# Mutating a nanobody against a Burkholderiales protein

The target is an AMP-binding enzyme C-terminal domain-containing protein from Burkholderiales.

Target sequence: MIEEPMHGHPAVALAAAVGRPDAHAGEVPAVYVQLRPGATATPAELQDWAQAHIVERAAWPKEVKILPTLPTTPVGKIFKPALTDMEIESVVQDEARSAGISLRSCSVLRDPQRGIVVRWAADQDDGALAQRLGRFTFQTERV

Starting nanobody, numbered sequentially along the chain: QVQLQESGGGLVQPGGSLRLSCAASGTISISSYVGWYRQAPGKERELVASIFSVGITKYAESVEGRFTISRDNVKNTLYLQMNSLKPEDTAMYYCRDYRTDSWGQGTQVTVSS

A model of the two together, with the target as the first chain:
């Protein structure tokens, strides 16, 4: 697993692995970390740690991100949908940047019937962003 | 680039209240994870409160029960309601958007008699 090796790092208090949407692979691993109080570490250091301690290369995260706190439920379990939302927003922003489009808004909705739906708005798009986003598994709506 | 702008700071007596606001300028909404930090003179910047778009909030121990973070997704604005203010709450307050790693310029809160 990805999370157990990450907890081996002395600076790591909590680690959570989520899927990042990927046009080729469907999704790739992304890792979020909360550091112990007073501890220091860089994303690059944690990425090096992951590659040294996760045997399976396909499980290596593309990026390790550090948050001041990870989202937790009242009982203390990590609430991964909040982190998945962050990854989806990142993908949509990256695709908009690649298409030269400035987004006015981007929000992630969880619809019981349609699953994950991304609603986005932009002023200057001739359909290029919608086409690029069609390569991913989440649904999109231009608003 | 997202530019964040804080407002609502000022001078207030102990026990008073202030409401801080943070809005994104330009073309993009605030992200799904945003928060407030503060920095008192001679101290390091510290997390005060954070909120995920799903409604999960976290507070520093020193402000829990007195401060409330909230967001208005229609107005695309982040708020910090500060009640029962104490002199130790005196600081420059900053909003942060974690996805873009963007900070505002800050708004000063001064609590003194």
């Amino acid at each position: 697993m990805i999370e157990e090796p990450m907890h081996g790092h002395p600076a790591v208090a909590l680690a959570a692995a989520v899927g990042r949407p990927d046009a080729h692979a469907g999704e790739v691993p992304a890792v979020y970390v909360q550091l112990r109080p007073g501890a220091t570490a860089t994303p690059a250091e944690l990425q090096d740690w992951a590659q040294a301690h996760i045997v399976e290369r396909a499980a290596w995260p593309k990026e390790v991100k550090i948050l001041p706190t990870l989202p937790t439920t009242p009982v203390g379990k990590i609430f991964k949908p909040a982190l998945t939302d962050m990854e989806i927003e990142s993908v949509v922003q990256d695709e908009a940047r690649s298409a030269g489009i400035s987004l006015r808004s981007c929000s992630v909705l969880r619809d019981p019937q349609r699953g994950i739906v991304v609603r986005w708005a932009a002023d200057q798009d001739d359909g290029a962003l919608a086409q690029r986003l069609g390569r991913f598994t989440f649904q999109t709506e231009r608003v | 680039q997202v530019q964040l702008q804080e407002s609502g700071g000022g001078l207030v007596q102990p026990g008073g209240s202030l409401r801080l606001s943070c809005a994104a300028s330009g073309t993009i909404s605030i992200s799904s994870y945003v928060g407030w930090y503060r920095q008192a003179p001679g101290k390091e910047r510290e997390l005060v409160a954070s909120i995920f778009s799903v409604g999960i909030t976290k507070y520093a121990e020193s402000v829990e029960g007195r401060f409330t973070i909230s967001r208005d997704n229609v107005k695309n604005t982040l708020y910090l309601q500060m009640n029962s203010l104490k002199p130790e709450d005196t600081a420059m307050y900053y909003c942060r958007d974690y996805r873009t790693d963007s900070w505002g310029q800050g708004t000063q809160v001064t609590v003194s008699s």

Every structure and binding outcome here is a computed prediction, not a measurement.

## CDR1 and CDR2

The first variant is Thr27Ser + Phe52Tyr. The binder's Thr27, in CDR1, rests on target Ser102, while Phe52, in CDR2, covers target Leu67, Leu70, Pro71, Ala82 and Met86. The variant is predicted to bind more tightly than the start and becomes the current lead. Ser27 only grazes target Arg104, while Tyr52 keeps Pro71 and Ala82 and hydrogen-bonds to the backbone of target Thr69. That bond plausibly helps, but neither mutation can be credited alone.

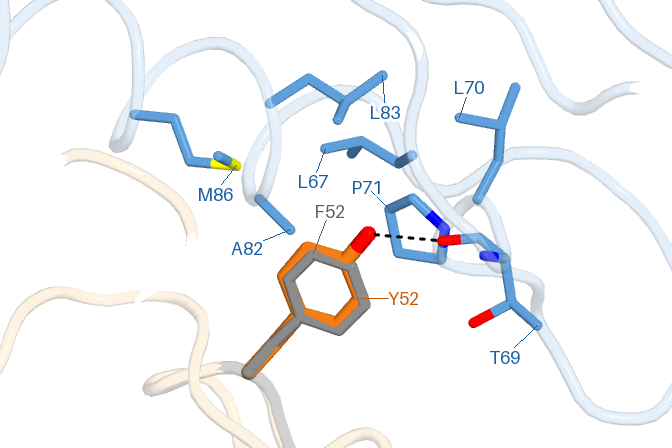
Phe52Tyr, old side chain gray and new orange, with target residues including Thr69, Pro71 and Ala82 in blue. These views use one predicted model apiece and draw its polar contacts as dashes; only those that persist from model to model count as bonds in the text.

Ser50Asn enlarges a CDR2 residue that just reaches target Thr69. Per the model, it probably impairs recognition, so serine stays. Asn50 hydrogen-bonds to Thr69, but the binder's framework Leu47 loses target Pro68. The new bond may not repay the lost packing.

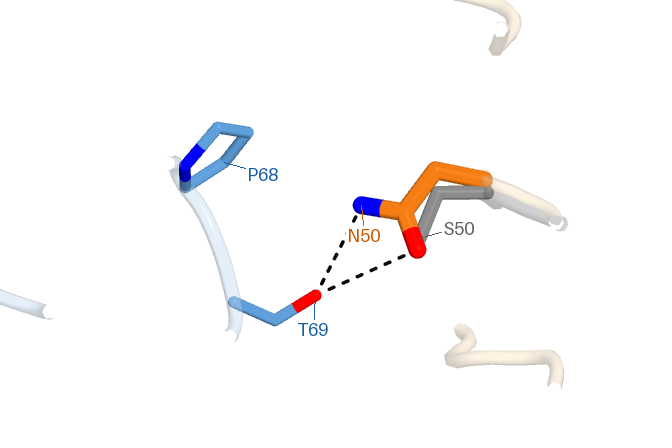
Ser50Asn beside target Pro68 and Thr69.

Ile28Phe replaces a CDR1 residue that brushes target Leu103 and Arg104. The predicted effect is about neutral, and the lead stands. Phe28 settles against Leu103 and binder Tyr52 gains target Met86, yet this extra packing apparently adds little.

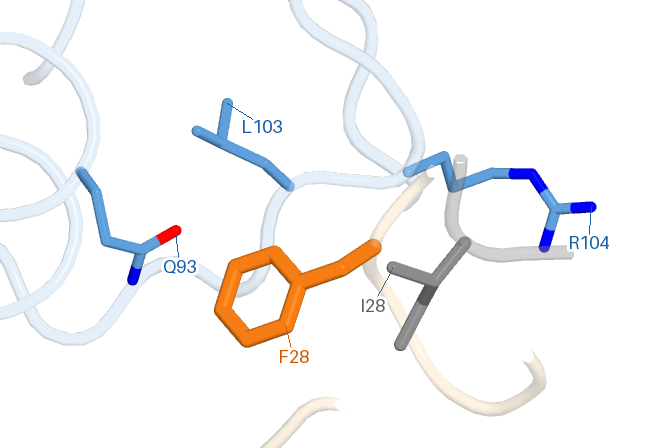
Ile28Phe with target Gln93, Leu103 and Arg104.

Ser29His alters a CDR1 residue lying along a target strand, bonded backbone to backbone with Arg104 and touching Ser105. It is expected to make binding less potent and is dropped. His29 hydrogen-bonds to target Glu89 and touches Ser105 and Cys106, but the backbone bond disappears. Binder Arg99 gains target Ser90 while losing its salt bridge to Glu89, and binder Leu47 leaves target Pro68. The bulky ring probably disturbs the strand pairing.

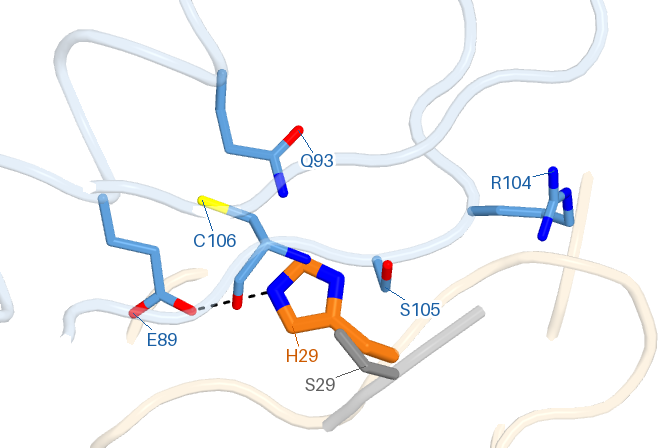
Ser29His with target Glu89, Arg104, Ser105 and Cys106.

Tyr52Asp removes the ring that touches target Pro71 and Ala82 and bonds to the Thr69 backbone. Predicted binding is far looser than the current lead's, so tyrosine stays. The model cannot place this binder reliably, though a short, charged side chain would plausibly suit that nonpolar patch poorly.

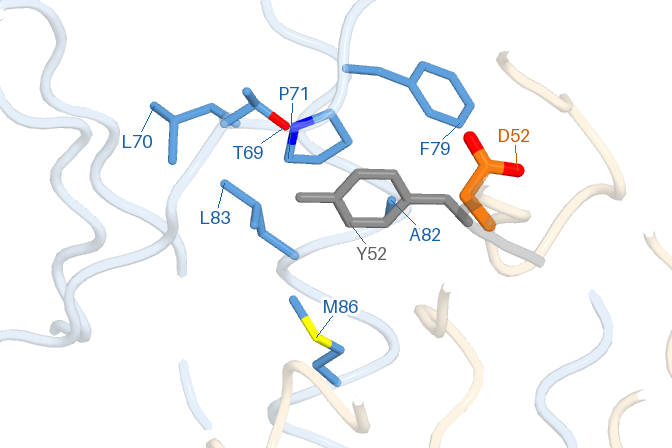
Tyr52Asp with target Thr69, Pro71, Phe79 and Ala82.

## CDR3 and the target helix

Arg99Ile replaces a CDR3 arginine that lies against target Glu89 and forms a salt bridge with it. Per the model, it probably enhances recognition, and it joins the lead. Ile99 contacts both Met86 and Glu89 on the target helix, and binder Tyr52 also gains Met86. Salt bridges compete with water, so nonpolar packing around the methionine may be worth more here.

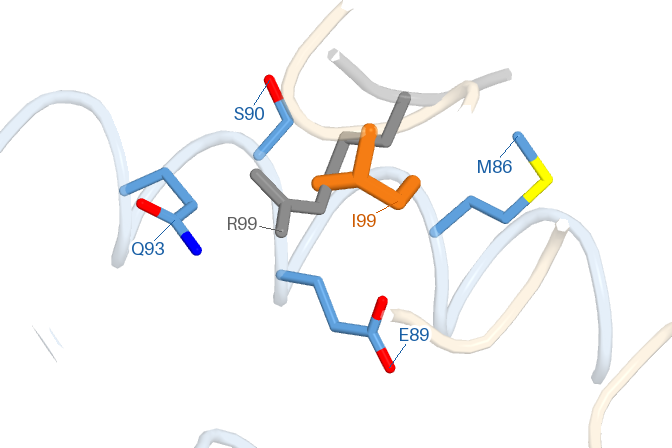
Arg99Ile with target Met86, Glu89, Ser90 and Gln93.

## Around target Arg104 and Thr69

Ile28Asp puts an acid where isoleucine now rests on target Arg104. The prediction is unfavorable, and isoleucine stays. Asp28 still touches Arg104 but forms no salt bridge, so it may be giving up water without compensation.

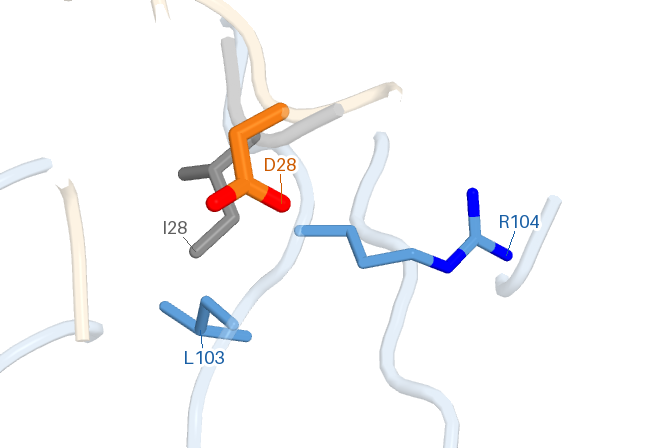
Ile28Asp beside target Leu103 and Arg104.

Tyr52Asp returns on the Ile99 lead, where tyrosine contacts target Thr69, Pro71, Ala82 and Met86. It renders the binder less potent in the model and is discarded. Asp52 finds no stable partner, and the binder shifts. Its Ile28 and Ser29 leave target Arg104 and Ser105, while Ser27, Ile28 and Lys58 pick up target Leu103, Gln93 and Pro68, respectively. The ring therefore seems to help position the whole binder.

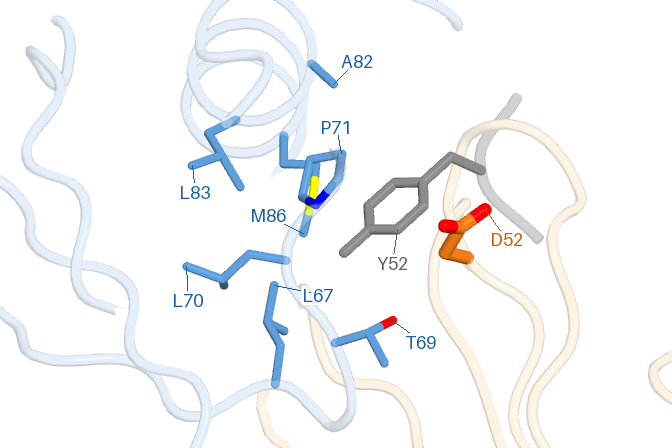
Tyr52Asp with target Leu67, Thr69, Pro71 and Met86.

Ser50Asn also returns, with serine again just reaching target Thr69. Predicted binding is on par with the current lead, which stands. As before, Asn50 bonds to Thr69 and binder Leu47 loses target Pro68. These contacts do not explain why the same trade costs less here.

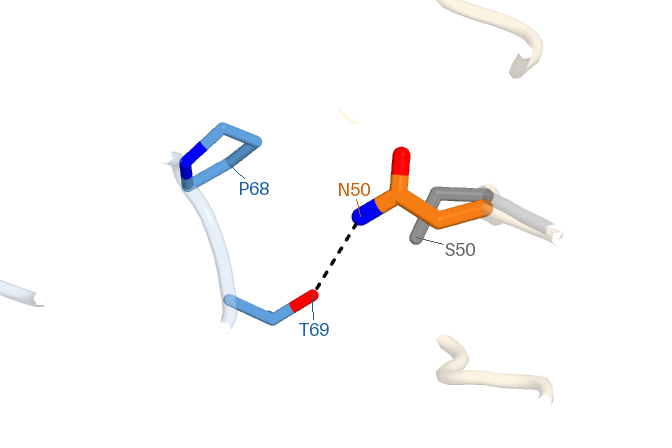
Ser50Asn with target Pro68 and Thr69.

Ile28Leu moves a branch on the side chain touching target Arg104. Per the model, it probably impairs recognition, and it is set aside. Leu28 keeps that contact, while binder Lys58 loses its hydrogen bond to target Thr72. Nothing local explains the result, and that distant loss need not be the cause.

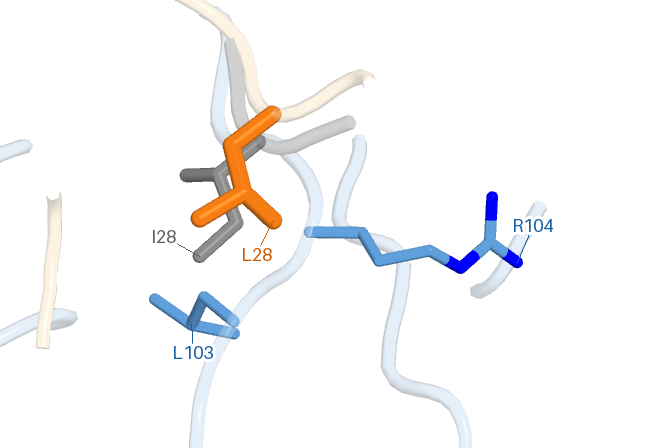
Ile28Leu beside target Leu103 and Arg104.

Lys58Ala trims a CDR2 lysine that leans on target Thr69 and hydrogen-bonds to Thr72. The prediction is favorable, making this variant the current lead. Ala58 retains the Thr69 contact without the bond. Holding a flexible, charged chain against this loop may have cost more than the bond returned.

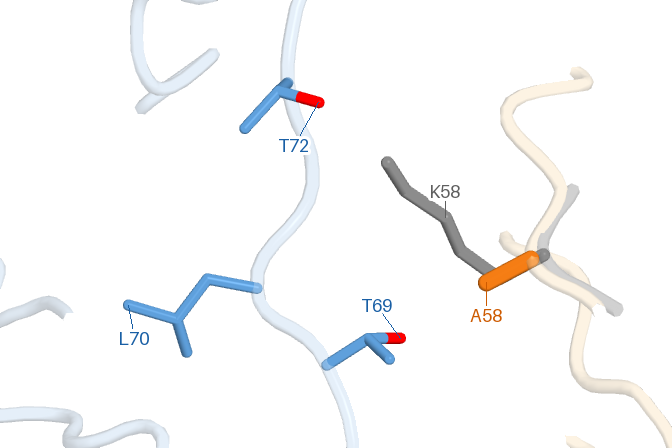
Lys58Ala with target Thr69, Leu70 and Thr72.

Ile28Thr makes the residue against target Arg104 smaller and more polar. Modelled binding is neither more nor less potent, so the lead is unchanged. Thr28 keeps the contact, suggesting that it does not require a large nonpolar group.

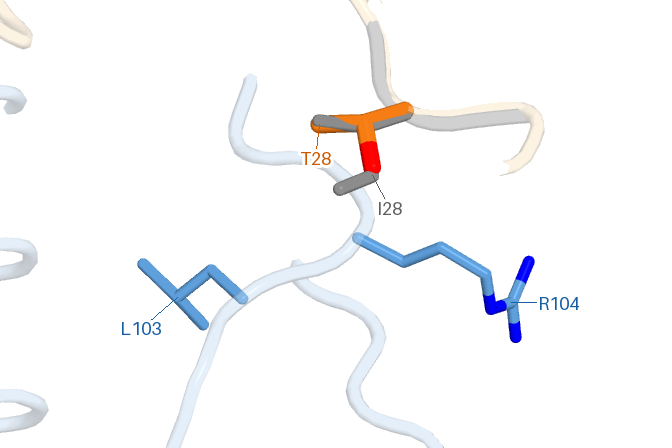
Ile28Thr beside target Leu103 and Arg104.

## The surface around target Met86

Ile99Leu reshapes the CDR3 residue touching target Met86 and Glu89. Binding is predicted to roughly match the current lead, which keeps isoleucine. Leu99 holds Glu89 and exchanges Met86 for Ser90. The helix apparently accepts either aliphatic shape, so direct contact with Met86 is unlikely to be the whole advantage over arginine.

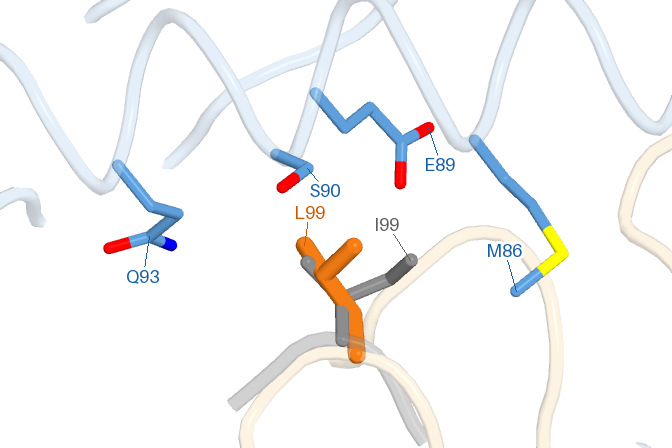
Ile99Leu with target Met86, Glu89 and Ser90.

Tyr33Trp enlarges a CDR1 ring that covers target Leu67, Pro68 and Met86 and hydrogen-bonds to both the backbone and side chain of Thr69. Per the model, recognition is probably severely impaired, and tyrosine stays. Trp33 touches target Tyr32, Leu67 and Met86, but not Pro68 or Thr69. The binder shifts: its Ser50 and Tyr52 also lose their Thr69 bonds, and Tyr52 leaves target Leu70. Binder Ser29 gains a bond to the target Arg104 backbone, and binder Thr100 reaches target Gln93. A larger ring without the hydroxyl probably cannot support the network around Thr69.

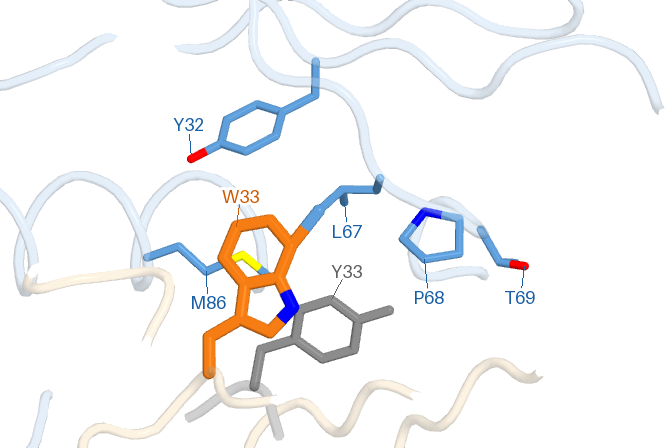
Tyr33Trp with target Tyr32, Leu67, Pro68, Thr69 and Met86.

Tyr33Met + Tyr52Leu replaces both tyrosines that bond to target Thr69 and cover its loop and Met86. The prediction is strongly unfavorable, and neither is kept. Met33 retains target Leu67 and Met86, and Leu52 only Pro71. Binder Ser50 loses its Thr69 bond, and binder Val54 leaves target Phe79. Nonpolar character alone seems insufficient, although the two mutations' effects cannot be separated.

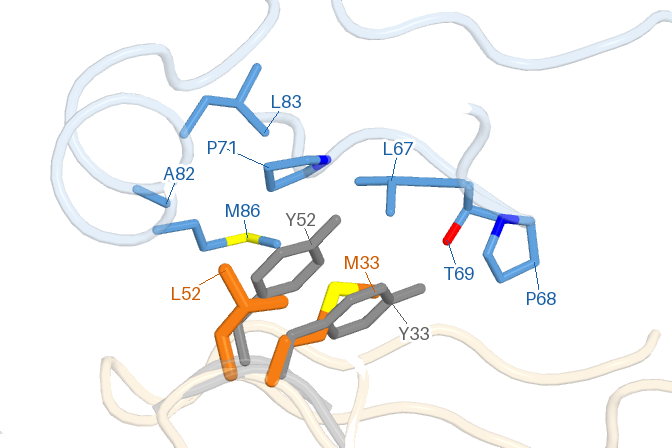
Tyr33Met + Tyr52Leu with target Leu67, Thr69, Pro71 and Met86.

Tyr52Gln substitutes an amide for the ring that spans target Leu70, Pro71, Ala82 and Met86 and bonds to the Thr69 backbone. It is expected to render the binder far less potent and is dropped. Gln52 bonds to Thr69, but the packing vanishes, as does binder Ser50's bond. Binder Ile28 and Ser29 slide from target Arg104 and Ser105 toward Ser102 and Leu103, and binder Tyr98 gains target Leu67. A hydrogen bond apparently cannot replace the ring's broad surface.

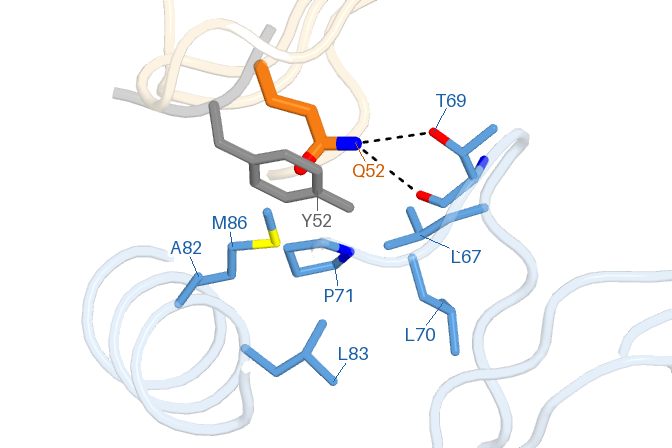
Tyr52Gln with target Thr69, Leu70, Pro71, Ala82 and Met86.

## CDR1 between strand and helix

Ser29Gly + Ser32Asn changes two CDR1 serines. Ser29 pairs with the target Arg104 backbone and touches Ser105, while Ser32 bonds to target Glu89 through both its backbone and side chain. Predicted binding is far looser than the current lead's, so both serines stay. Gly29 only skims Arg104, and Asn32 gains target Met86 but keeps just the backbone bond to Glu89. A floppier loop, the lost hydroxyl bond or both could be responsible.

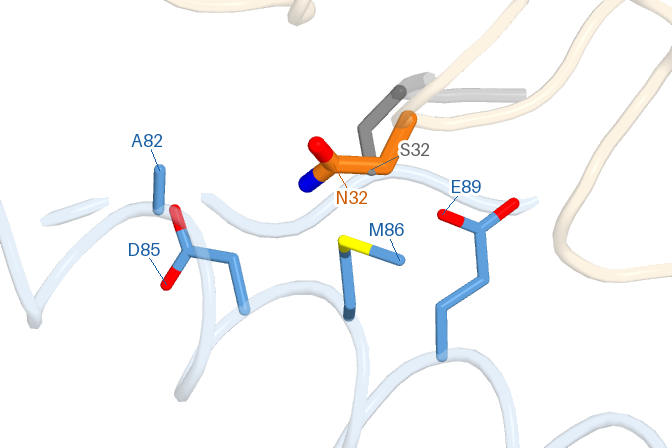
Ser32Asn with target Ala82, Asp85, Met86 and Glu89.

Ile28Ala cuts the side chain against target Arg104 down to a methyl group. Per the model, recognition probably remains intact, and the lead is retained. Ala28 still touches Arg104, suggesting that isoleucine's extra carbons contribute little.

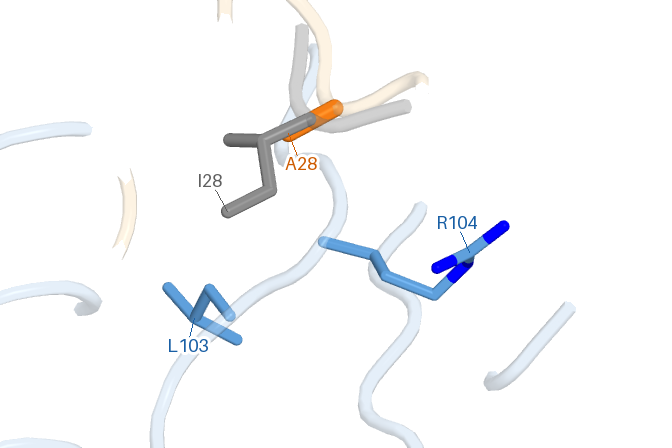
Ile28Ala beside target Leu103 and Arg104.

## The whole interface

The best design carries Thr27Ser + Phe52Tyr + Lys58Ala + Arg99Ile. It is predicted to bind far better than the start, with a confidently modelled interface.

Final sequence: QVQLQESGGGLVQPGGSLRLSCAASGSISISSYVGWYRQAPGKERELVASIYSVGITAYAESVEGRFTISRDNVKNTLYLQMNSLKPEDTAMYYCRDYITDSWGQGTQVTVSS

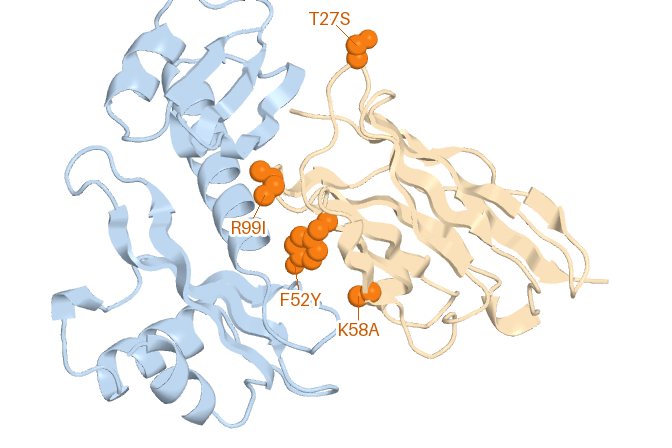
The final complex, target pale blue and binder pale orange, with side chains that differ from the start as orange spheres.

The predictions favor tyrosines at binder positions 33 and 52, combining broad nonpolar packing with hydrogen bonds to target Thr69. They also favor keeping serines at 29 and 32, against the target's Arg104 strand and Glu89, and at 50, where asparagine brings no gain. Alanine beats lysine at 58, and 99 suits an aliphatic residue, either isoleucine or leucine. Binder Leu47, Val54, Ile56 and Tyr98 add packing around target Pro68, Pro71 and Phe79, though alternatives there are untested.

Binder position 28 accepts phenylalanine, threonine or alanine without benefit, but fares worse with aspartate or leucine. Above all, the predictions argue against removing the ring at 52, enlarging the one at 33, or replacing the two CDR1 serines together.